What makes a better nanobody against a Streptosporangium phage repressor

The target is phage repressor protein C with HTH and peptisase S24 domain, from Streptosporangium.

Target sequence: MRVRVEGNSMLPALRSGDWLWVRRGAPIRAGDLVVARLPSDPSRLIVKRAVWEADGEWWLESDNQRAPGRRDSWDFGALPPSALVGRVVLRYWPLTFLRAR

Starting nanobody, numbered sequentially rather than by an antibody scheme: EVQLVESGGGLVQPGGSLTLSCAASGFTFSNYIMAWYRQAPGKKRELVAGVYIDGTPRYMDSVKGRFTISRDNAKNSVYLQMNSLRAEDTAVYYCAAFEDYRSRYYPQYWGQGTLVTVSS

Predicted starting complex, target first:
């Protein structure tokens, strides 16, 4: 599954406009970038850092804690597996797509 | 060797205030995210507040508006101002340090703890 980063909440690791490959249902380890459903609006996807796990739930954080409008586990708590969509396995730059023939 | 030494715990009445301090040594303090955790008897240790390298403070909902975390990099110290204390705030409070959460995801270092008791 492919997703595009919007906003600055994951700076400096991810910039707005970055393209990500997401593997659904992949095992998650501390330090992974993950895609999750926003608890207040499950139709919205967010990209966060998996920081730690306790009791089967993951504490997720924005890499940029100063980003306007950022929401993470400081706001909504740790998330259960049902809210986790998948693990980011690859980051593109738009230049990698320009090589397509 | 790394040390985190908490102080300022004690007995306080509901509605009262305390300031906790944590003095750090043995590591480059300004490169660490600092946090306070607490553990009530028979409960799991829980995160209370954190202060990031750039000084940004974050709080769990249970303490927002009542607690203030701050750091002083010149003194290698982190503080927790606790106001409007409640019985449910009774716990041992621990200072903790995170080196780099992208490569490591639990506190590298813990203090010994300081007891806060809020008696009715």
């Amino acid at each position: 599954m492919r997703v595009r980063v919007e906003g600055n909440s994951m700076l400096p690791a991810l910039r707005s406009g970055d393209w990500l490959w997401v593997r659904r249902g992949a095992p998650i380890r501390a330090g992974d970038l993950v895609v999750a459903r926003l608890p207040s609006d499950p139709s919205r996807l967010i990209v966060k850092r998996a920081v730690w796990e306790a009791d089967g739930e993951w504490w997720l954080e924005s890499d940029n804690q100063r980003a306007p409008g950022r929401r993470d586990s400081w706001d909504f708590g740790a998330l259960p597996p049902s809210a986790l969509v998948g693990r980011v396995v690859l980051r593109y730059w738009p230049l990698t797509f320009l090589r397509a023939r | 060797e790394v040390q985190l030494v908490e102080s300022g715990g004690g007995l306080v009445q509901p509605g009262g205030s305390l300031t906790l301090s944590c003095a750090a040594s043995g590591f480059t303090f300004s490169n660490y995210i600092m946090a306070w955790y607490r553990q009530a008897p028979g409960k799991k240790r829980e995160l209370v507040a954190g202060v990031y390298i750039d000084g940004t403070p974050r709080y769990m909902d249970s303490v927002k508006g009542r607690f203030t975390i701050s750091r002083d990099n010149a003194k290698n110290s982190v503080y927790l101002q606790m106001n409007s204390l409640r019985a449910e705030d009774t716990a041992v409070y621990y200072c903790a340090a995170f080196e780099d959460y992208r490569s490591r995801y639990y506190p590298q270092y813990w203090g010994q703890g300081t007891l806060v008791t809020v008696s009715s």

All structures and binding outcomes here are computed predictions, not measurements.

Q: What is your verdict on Y52I and D54W in CDR2 with Y101H in CDR3: a help, a hindrance, or neither?

A: A predicted hindrance. In the starting binder, Tyr52 hydrogen-bonds to target Glu61 and Trp74, Asp54 pairs with target Arg66, and Tyr101 hydrogen-bonds to target Ser62 and Asp63. Disrupting these polar links may be the cost, but the candidate cannot be placed reliably.

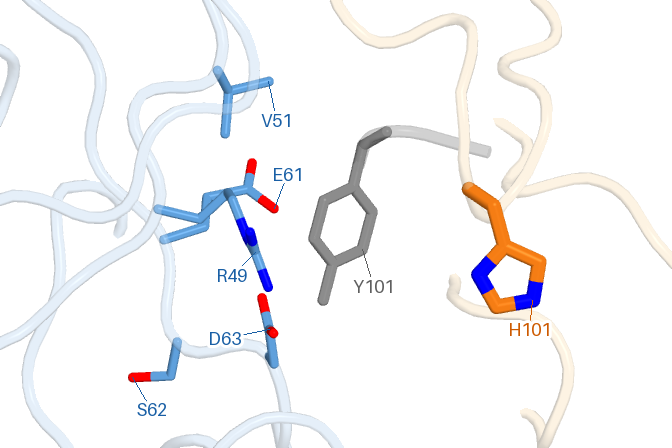
Y101H is overlaid on the starting pose, with the old side chain gray, the new one orange, and target residues including Arg49 and Asp63 blue. Throughout, dashed lines are the polar contacts of just the one model drawn; only those that persist from model to model count as bonds in the text.

Q: If we introduce N31S in CDR1 and R58K in CDR2, should the binder improve?

A: No, expect a decline. Binder Asn31 has no stable contact, while Arg58 meets target Gln65 and Trp74 and forms a salt bridge with target Asp75. With no trustworthy pose for the candidate, the cause stays open.

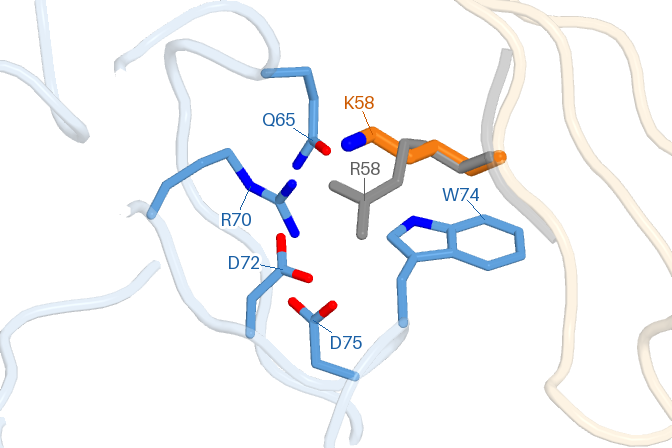
R58K is shown with target Gln65, Trp74 and Asp75.

Q: Do D54N and R58K, with P107K in CDR3, bring a gain in affinity?

A: Yes, predicted affinity improves greatly, and this candidate becomes the current lead. Binder Asn54 lets go of target Arg66, Lys58 keeps target Gln65 and Trp74 but drops Asp75, and binder Lys107 makes no lasting contact. The pose shifts, bringing binder Ile33 and framework Tyr37 onto target Trp52. That new seating may explain the gain, though no single swap can be credited.

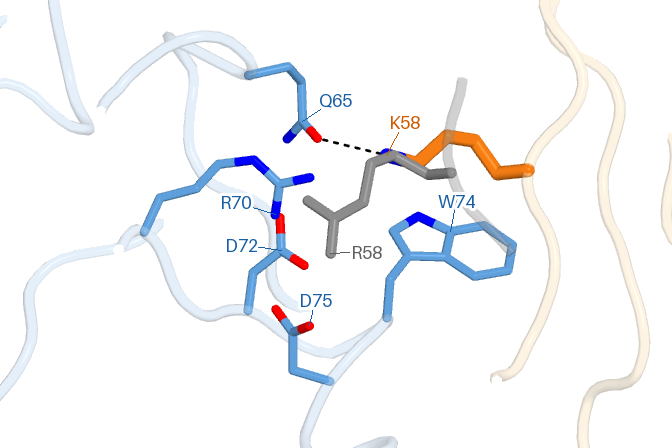
R58K is shown among target Gln65, Arg70, Trp74 and Asp75.

Q: By your best estimate, do N31D and Y32F in CDR1, with K58E, strengthen, weaken or preserve binding?

A: They weaken it greatly, by this estimate. Neither CDR1 position holds the target before or after. Binder Lys58 lies near target Arg70, so a negative charge might look attractive, yet the nanobody adopts a different pose, with its Glu58 against target Trp21.

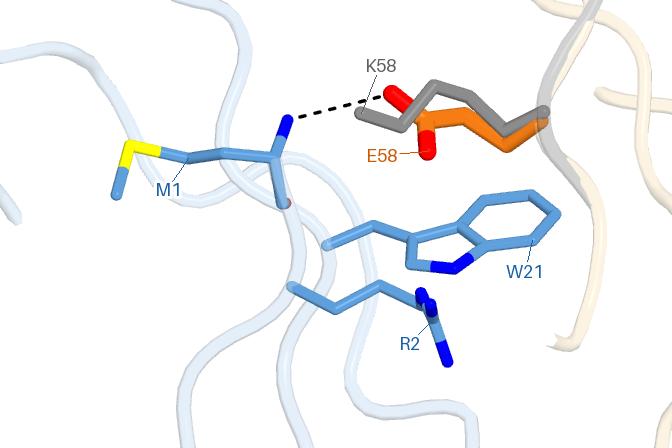
K58E is overlaid in the candidate's pose beside target Met1, Arg2 and Trp21.

Q: Are I33F in CDR1 and Y105N in CDR3 a help, a hindrance, or neither?

A: A predicted help, and both join the current lead. Binder Ile33 touches target Trp52, while the larger Phe33 reaches target Trp74 as well. An aromatic ring suits tryptophan neighbours, but Y105N may contribute despite having no persistent contact before or after.

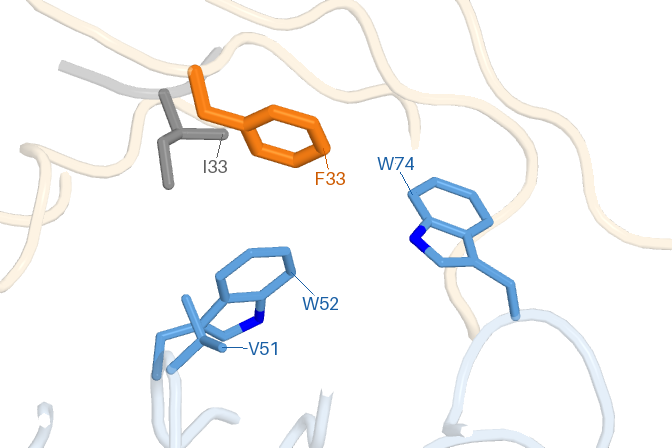
I33F is shown with target Val51, Trp52 and Trp74.

Q: Should we expect improvement from Y52W with the CDR3 swaps F98Y and Y106R?

A: No, expect a steep decline. In the current lead, Tyr52 bonds to target Glu61 and Trp74, Phe98 rests on target Trp52, and Tyr106 lies against target Arg29 and Ala30. Extra bulk or a positive charge beside that arginine could interfere, but no dependable pose emerges to show it.

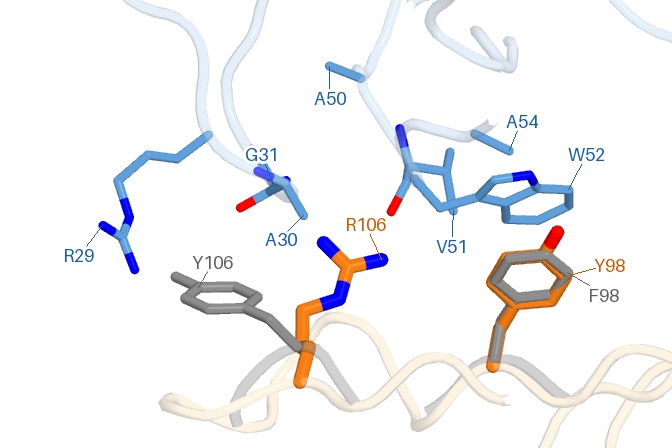
Y106R and F98Y are overlaid on the earlier pose near target Arg29, Ala30 and Trp52.

Q: Is Y52H with K58L a gain-of-affinity pair?

A: No, it sharply reduces predicted affinity. Binder His52 still touches target Trp74 but lacks the tyrosine's hydrogen bonds, and Leu58 replaces the bond to target Gln65 with added packing. The pose shifts, and binder Tyr37 loses its bond to target Trp52. Packing seems a poor substitute for these polar links.

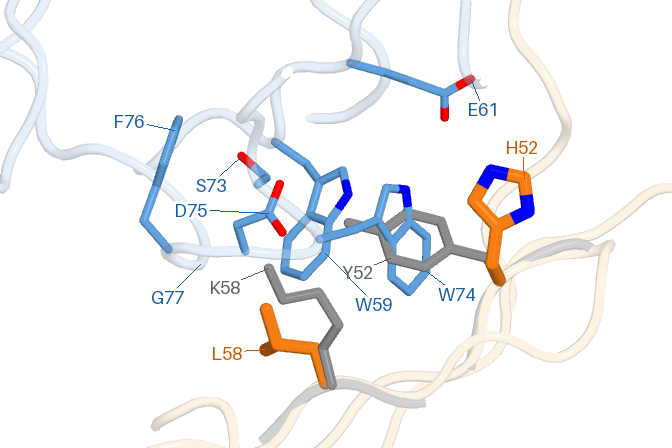
K58L and Y52H are overlaid in the candidate's pose near target Trp59, Glu61 and Trp74.

Q: Would you estimate that the reversions K58R and K107P strengthen, weaken or preserve binding?

A: They weaken it, by this estimate. Binder Arg58 adds a bond to the backbone of target Gln65, and position 107 still has no stable partner. However, the pose shifts toward target Arg66, and binder Phe33 and Tyr37 lose target Trp52, suggesting that this tryptophan is the more valuable anchor.

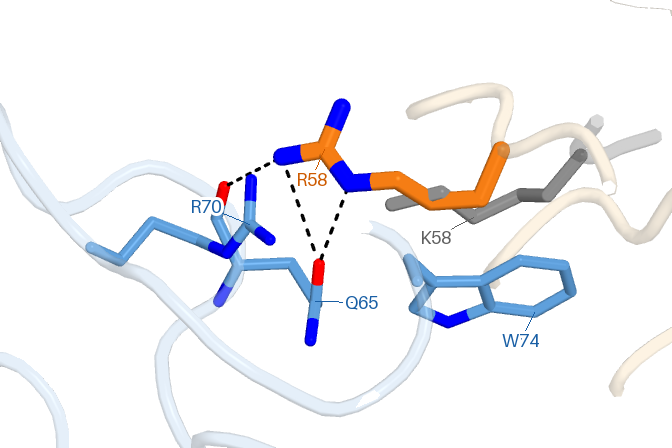
K58R is shown with target Gln65, Arg70 and Trp74.

Q: What is your verdict on I53A, N54D and K58E, all in CDR2?

A: A large predicted hindrance. The nanobody docks differently, with its Asp54 paired to target Arg23 and its Glu58 on target Trp21 instead of Gln65 and Trp74. Binder position 53 remains uninvolved. The new salt bridge apparently cannot make up for leaving the earlier pose.

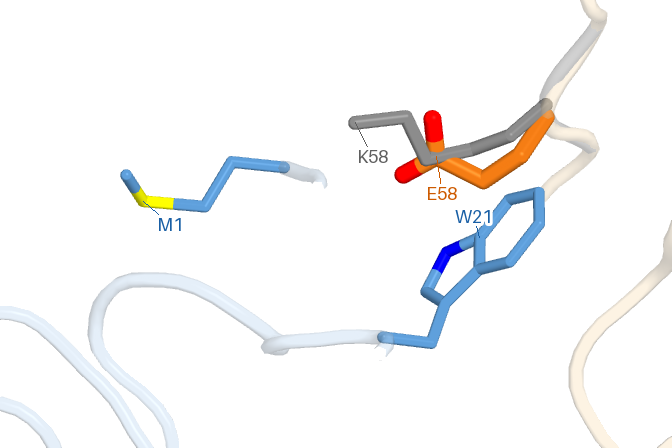
K58E is overlaid in the candidate's pose next to target Met1 and Trp21.

Q: If we introduce Y52L and Y101F, should the binder improve?

A: No, expect a decline. Binder Phe101 keeps the tyrosine's packing against target Ala30, Gly31, Arg49 and Val51, whereas Leu52 loses hold of target Glu61 and Trp74. That points to Y52L as the likelier cause, since leucine has neither ring nor hydroxyl.

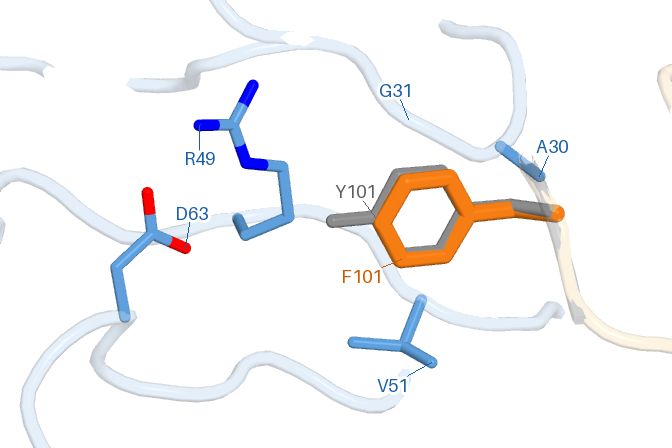
Y101F is shown with target Ala30, Gly31, Arg49 and Val51.

Q: Do K58R and Y101E raise affinity?

A: No, they reduce modelled affinity. Binder Arg58 keeps the lysine's partners, but Glu101 retains only target Ala30 and Gly31, losing Arg49 and Val51. No salt bridge forms with that arginine, so the patch seems to prefer a ring to an opposite charge.

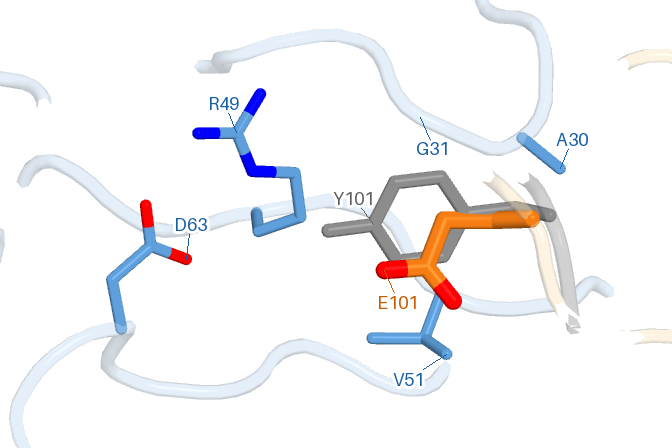
Y101E is shown with target Ala30, Gly31, Arg49 and Val51.

Q: What is your best estimate for K58M, F98W and Y101N: stronger, weaker or preserved binding?

A: Much weaker, by this estimate. Binder Met58 cannot make the lysine's bond to target Gln65, Trp98 enlarges a ring that meets target Trp52, and Asn101 removes the ring lying on target Arg49 and Val51. Any of these could matter, as the candidate finds no convincing placement.

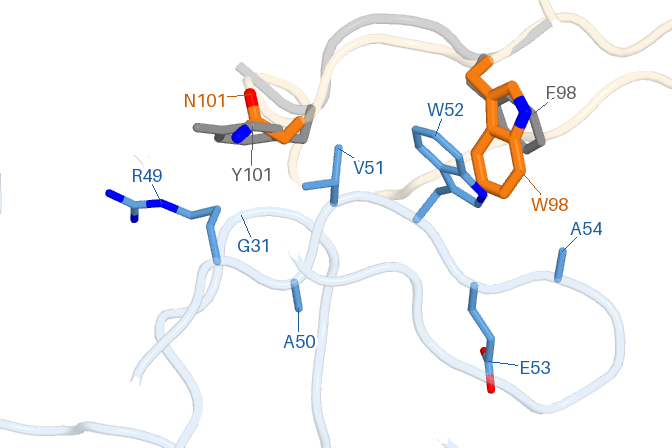
Y101N and F98W are overlaid on the earlier pose near target Arg49, Val51 and Trp52.

Q: Are F33W, Y106F and the CDR2 swap G50S a help, a hindrance, or neither?

A: A predicted hindrance. Binder Phe106 preserves the tyrosine's contacts, while Trp33 trades target Trp74 for Val51. Binder Ser50 presses against target Trp74, which glycine only grazes, and binder Tyr52 loses its packing there. Crowding around this tryptophan is a plausible cause.

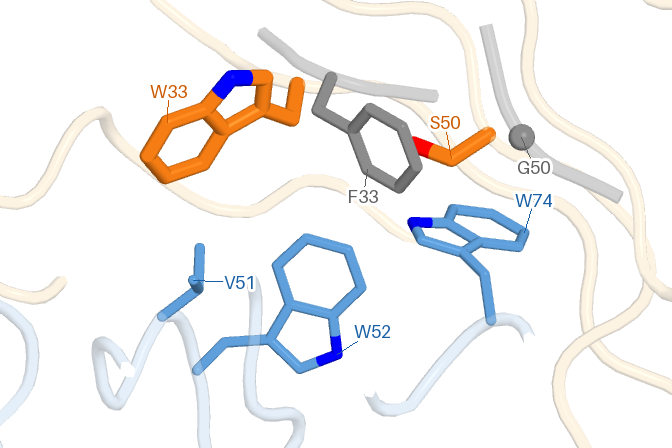
F33W and G50S are shown with target Val51, Trp52 and Trp74.

Q: Should we expect F33S, F98V and Y101Q to improve the binder?

A: No, expect a large decline. Binder Val98 still meets target Trp52, but Ser33 only brushes it, and Gln101 loses the tyrosine's whole patch. The hydrogen bond from binder Tyr37 also goes. Removing these rings together probably leaves too little close packing.

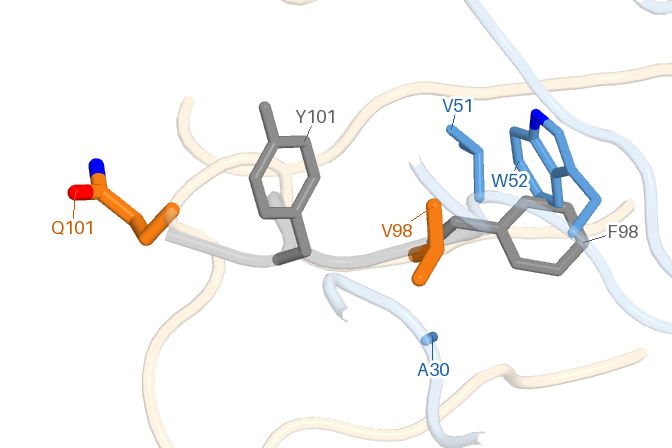
Y101Q and F98V are overlaid in the candidate's pose near target Ala30, Val51 and Trp52.

Q: Are Y52F, K58H and Y101F a gain-of-affinity combination?

A: No, computed affinity falls sharply, and the pose is uncertain. Binder Phe101 retains its packing in an earlier candidate, so suspicion falls on losing the Tyr52 hydroxyl and the Lys58 amine, whose hydrogen-bond partners include target Glu61 and Gln65.

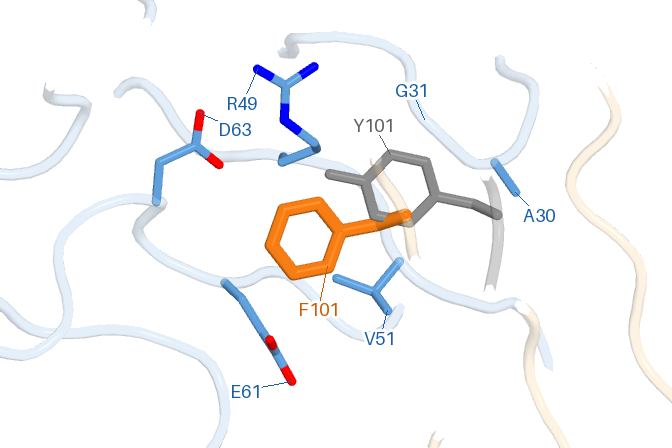
Y101F is shown near target Gly31, Arg49, Val51 and Glu61.

Q: Would you estimate that F33V, N54D and K58E strengthen, weaken or preserve binding?

A: They weaken it greatly, in the prediction. Binder Val33 and Glu58 leave target Trp74 for Trp21, and binder Asp54 pairs with target Arg23. A different pose again accompanies K58E, suggesting that the charge reversal disfavors the current lead's arrangement, although other swaps always come with it.

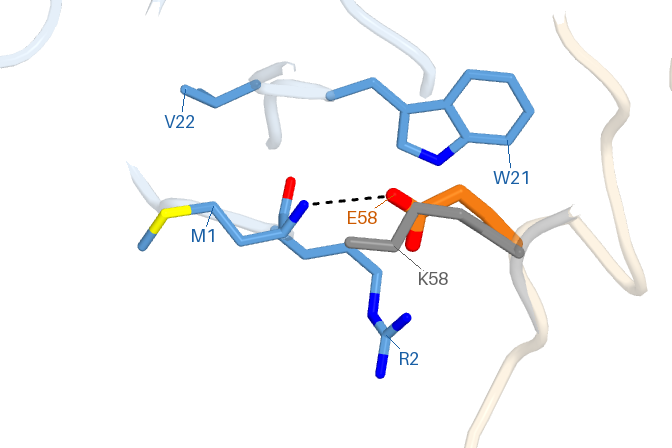
K58E is overlaid in the candidate's pose beside target Met1, Trp21 and Val22.

Q: What is your verdict on F33V with I53A: a help, a hindrance, or neither?

A: Neither, really, as modelled, so the current lead stays. Binder Val33 keeps target Trp52 but loses Trp74, and position 53 has no stable contact either way. Binder Tyr37 and Met60 gain packing on target Ala54 and Trp59, respectively, which may compensate. A ring at binder position 33 thus appears dispensable.

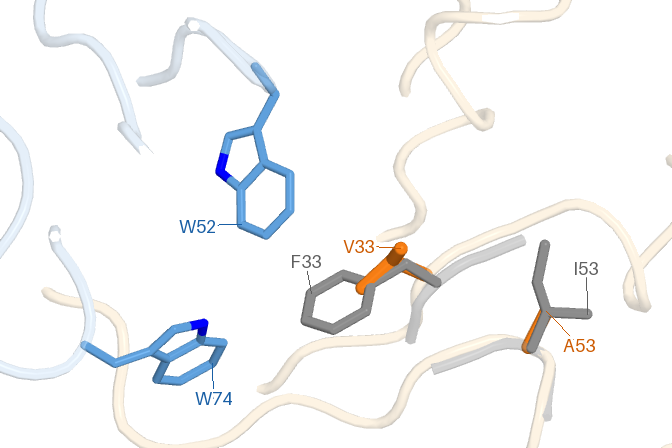
F33V and I53A are shown with target Trp52 and Trp74.

Q: If we introduce F33L, Y52R and K58N, should the binder improve?

A: No, expect a decline. Binder Arg52 forms a salt bridge with target Glu61, but both it and Leu33 lose target Trp74, and binder Asn58 lacks the bond to target Gln65. The charge pair seems insufficient to repay those losses.

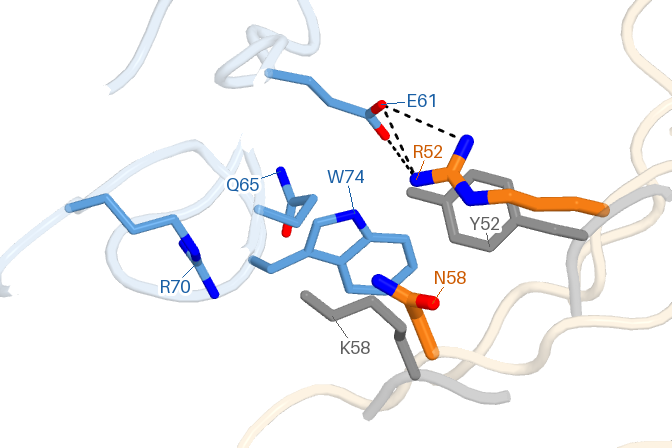
K58N and Y52R are shown with target Glu61, Gln65 and Trp74.

The best design overall carries I33F, D54N, R58K, Y105N and P107K. It is predicted to bind far better than the start, with a confidently modelled interface.

Final sequence: EVQLVESGGGLVQPGGSLTLSCAASGFTFSNYFMAWYRQAPGKKRELVAGVYINGTPKYMDSVKGRFTISRDNAKNSVYLQMNSLRAEDTAVYYCAAFEDYRSRNYKQYWGQGTLVTVSS

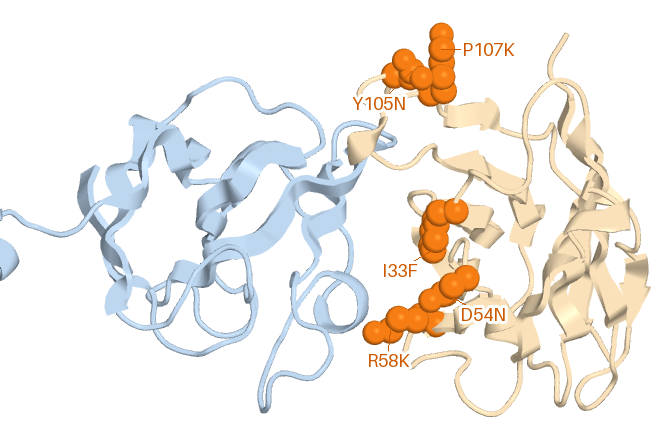
The whole final complex shows the target in pale blue, the binder in pale orange, and side chains that differ from the start as orange spheres.

The predictions favor a binder that covers both Trp52 and Trp74 of the target. Binder Phe33 and Leu47 touch both, Tyr37 and Phe98 engage the first, and Tyr52, Lys58 and Met60 engage the second. The binder's framework adds salt bridges from Lys44 and Arg45 to target Glu57 and Asp55, respectively.

On the binder, they favor tyrosine at 52 for both hydrogen bonding and packing, lysine at 58 to reach target Gln65, and an aromatic ring at 101 to lie across target Ala30, Gly31, Arg49 and Val51. Position 33 suits a hydrophobic side chain such as phenylalanine or valine, and 98 fares best as phenylalanine.

They disfavor glutamate at binder position 58, replacing Tyr52, adding bulk at 33 and 50 together, and stripping rings from 98 and 101. Because every candidate combines swaps, these preferences are inferred from recurring patterns.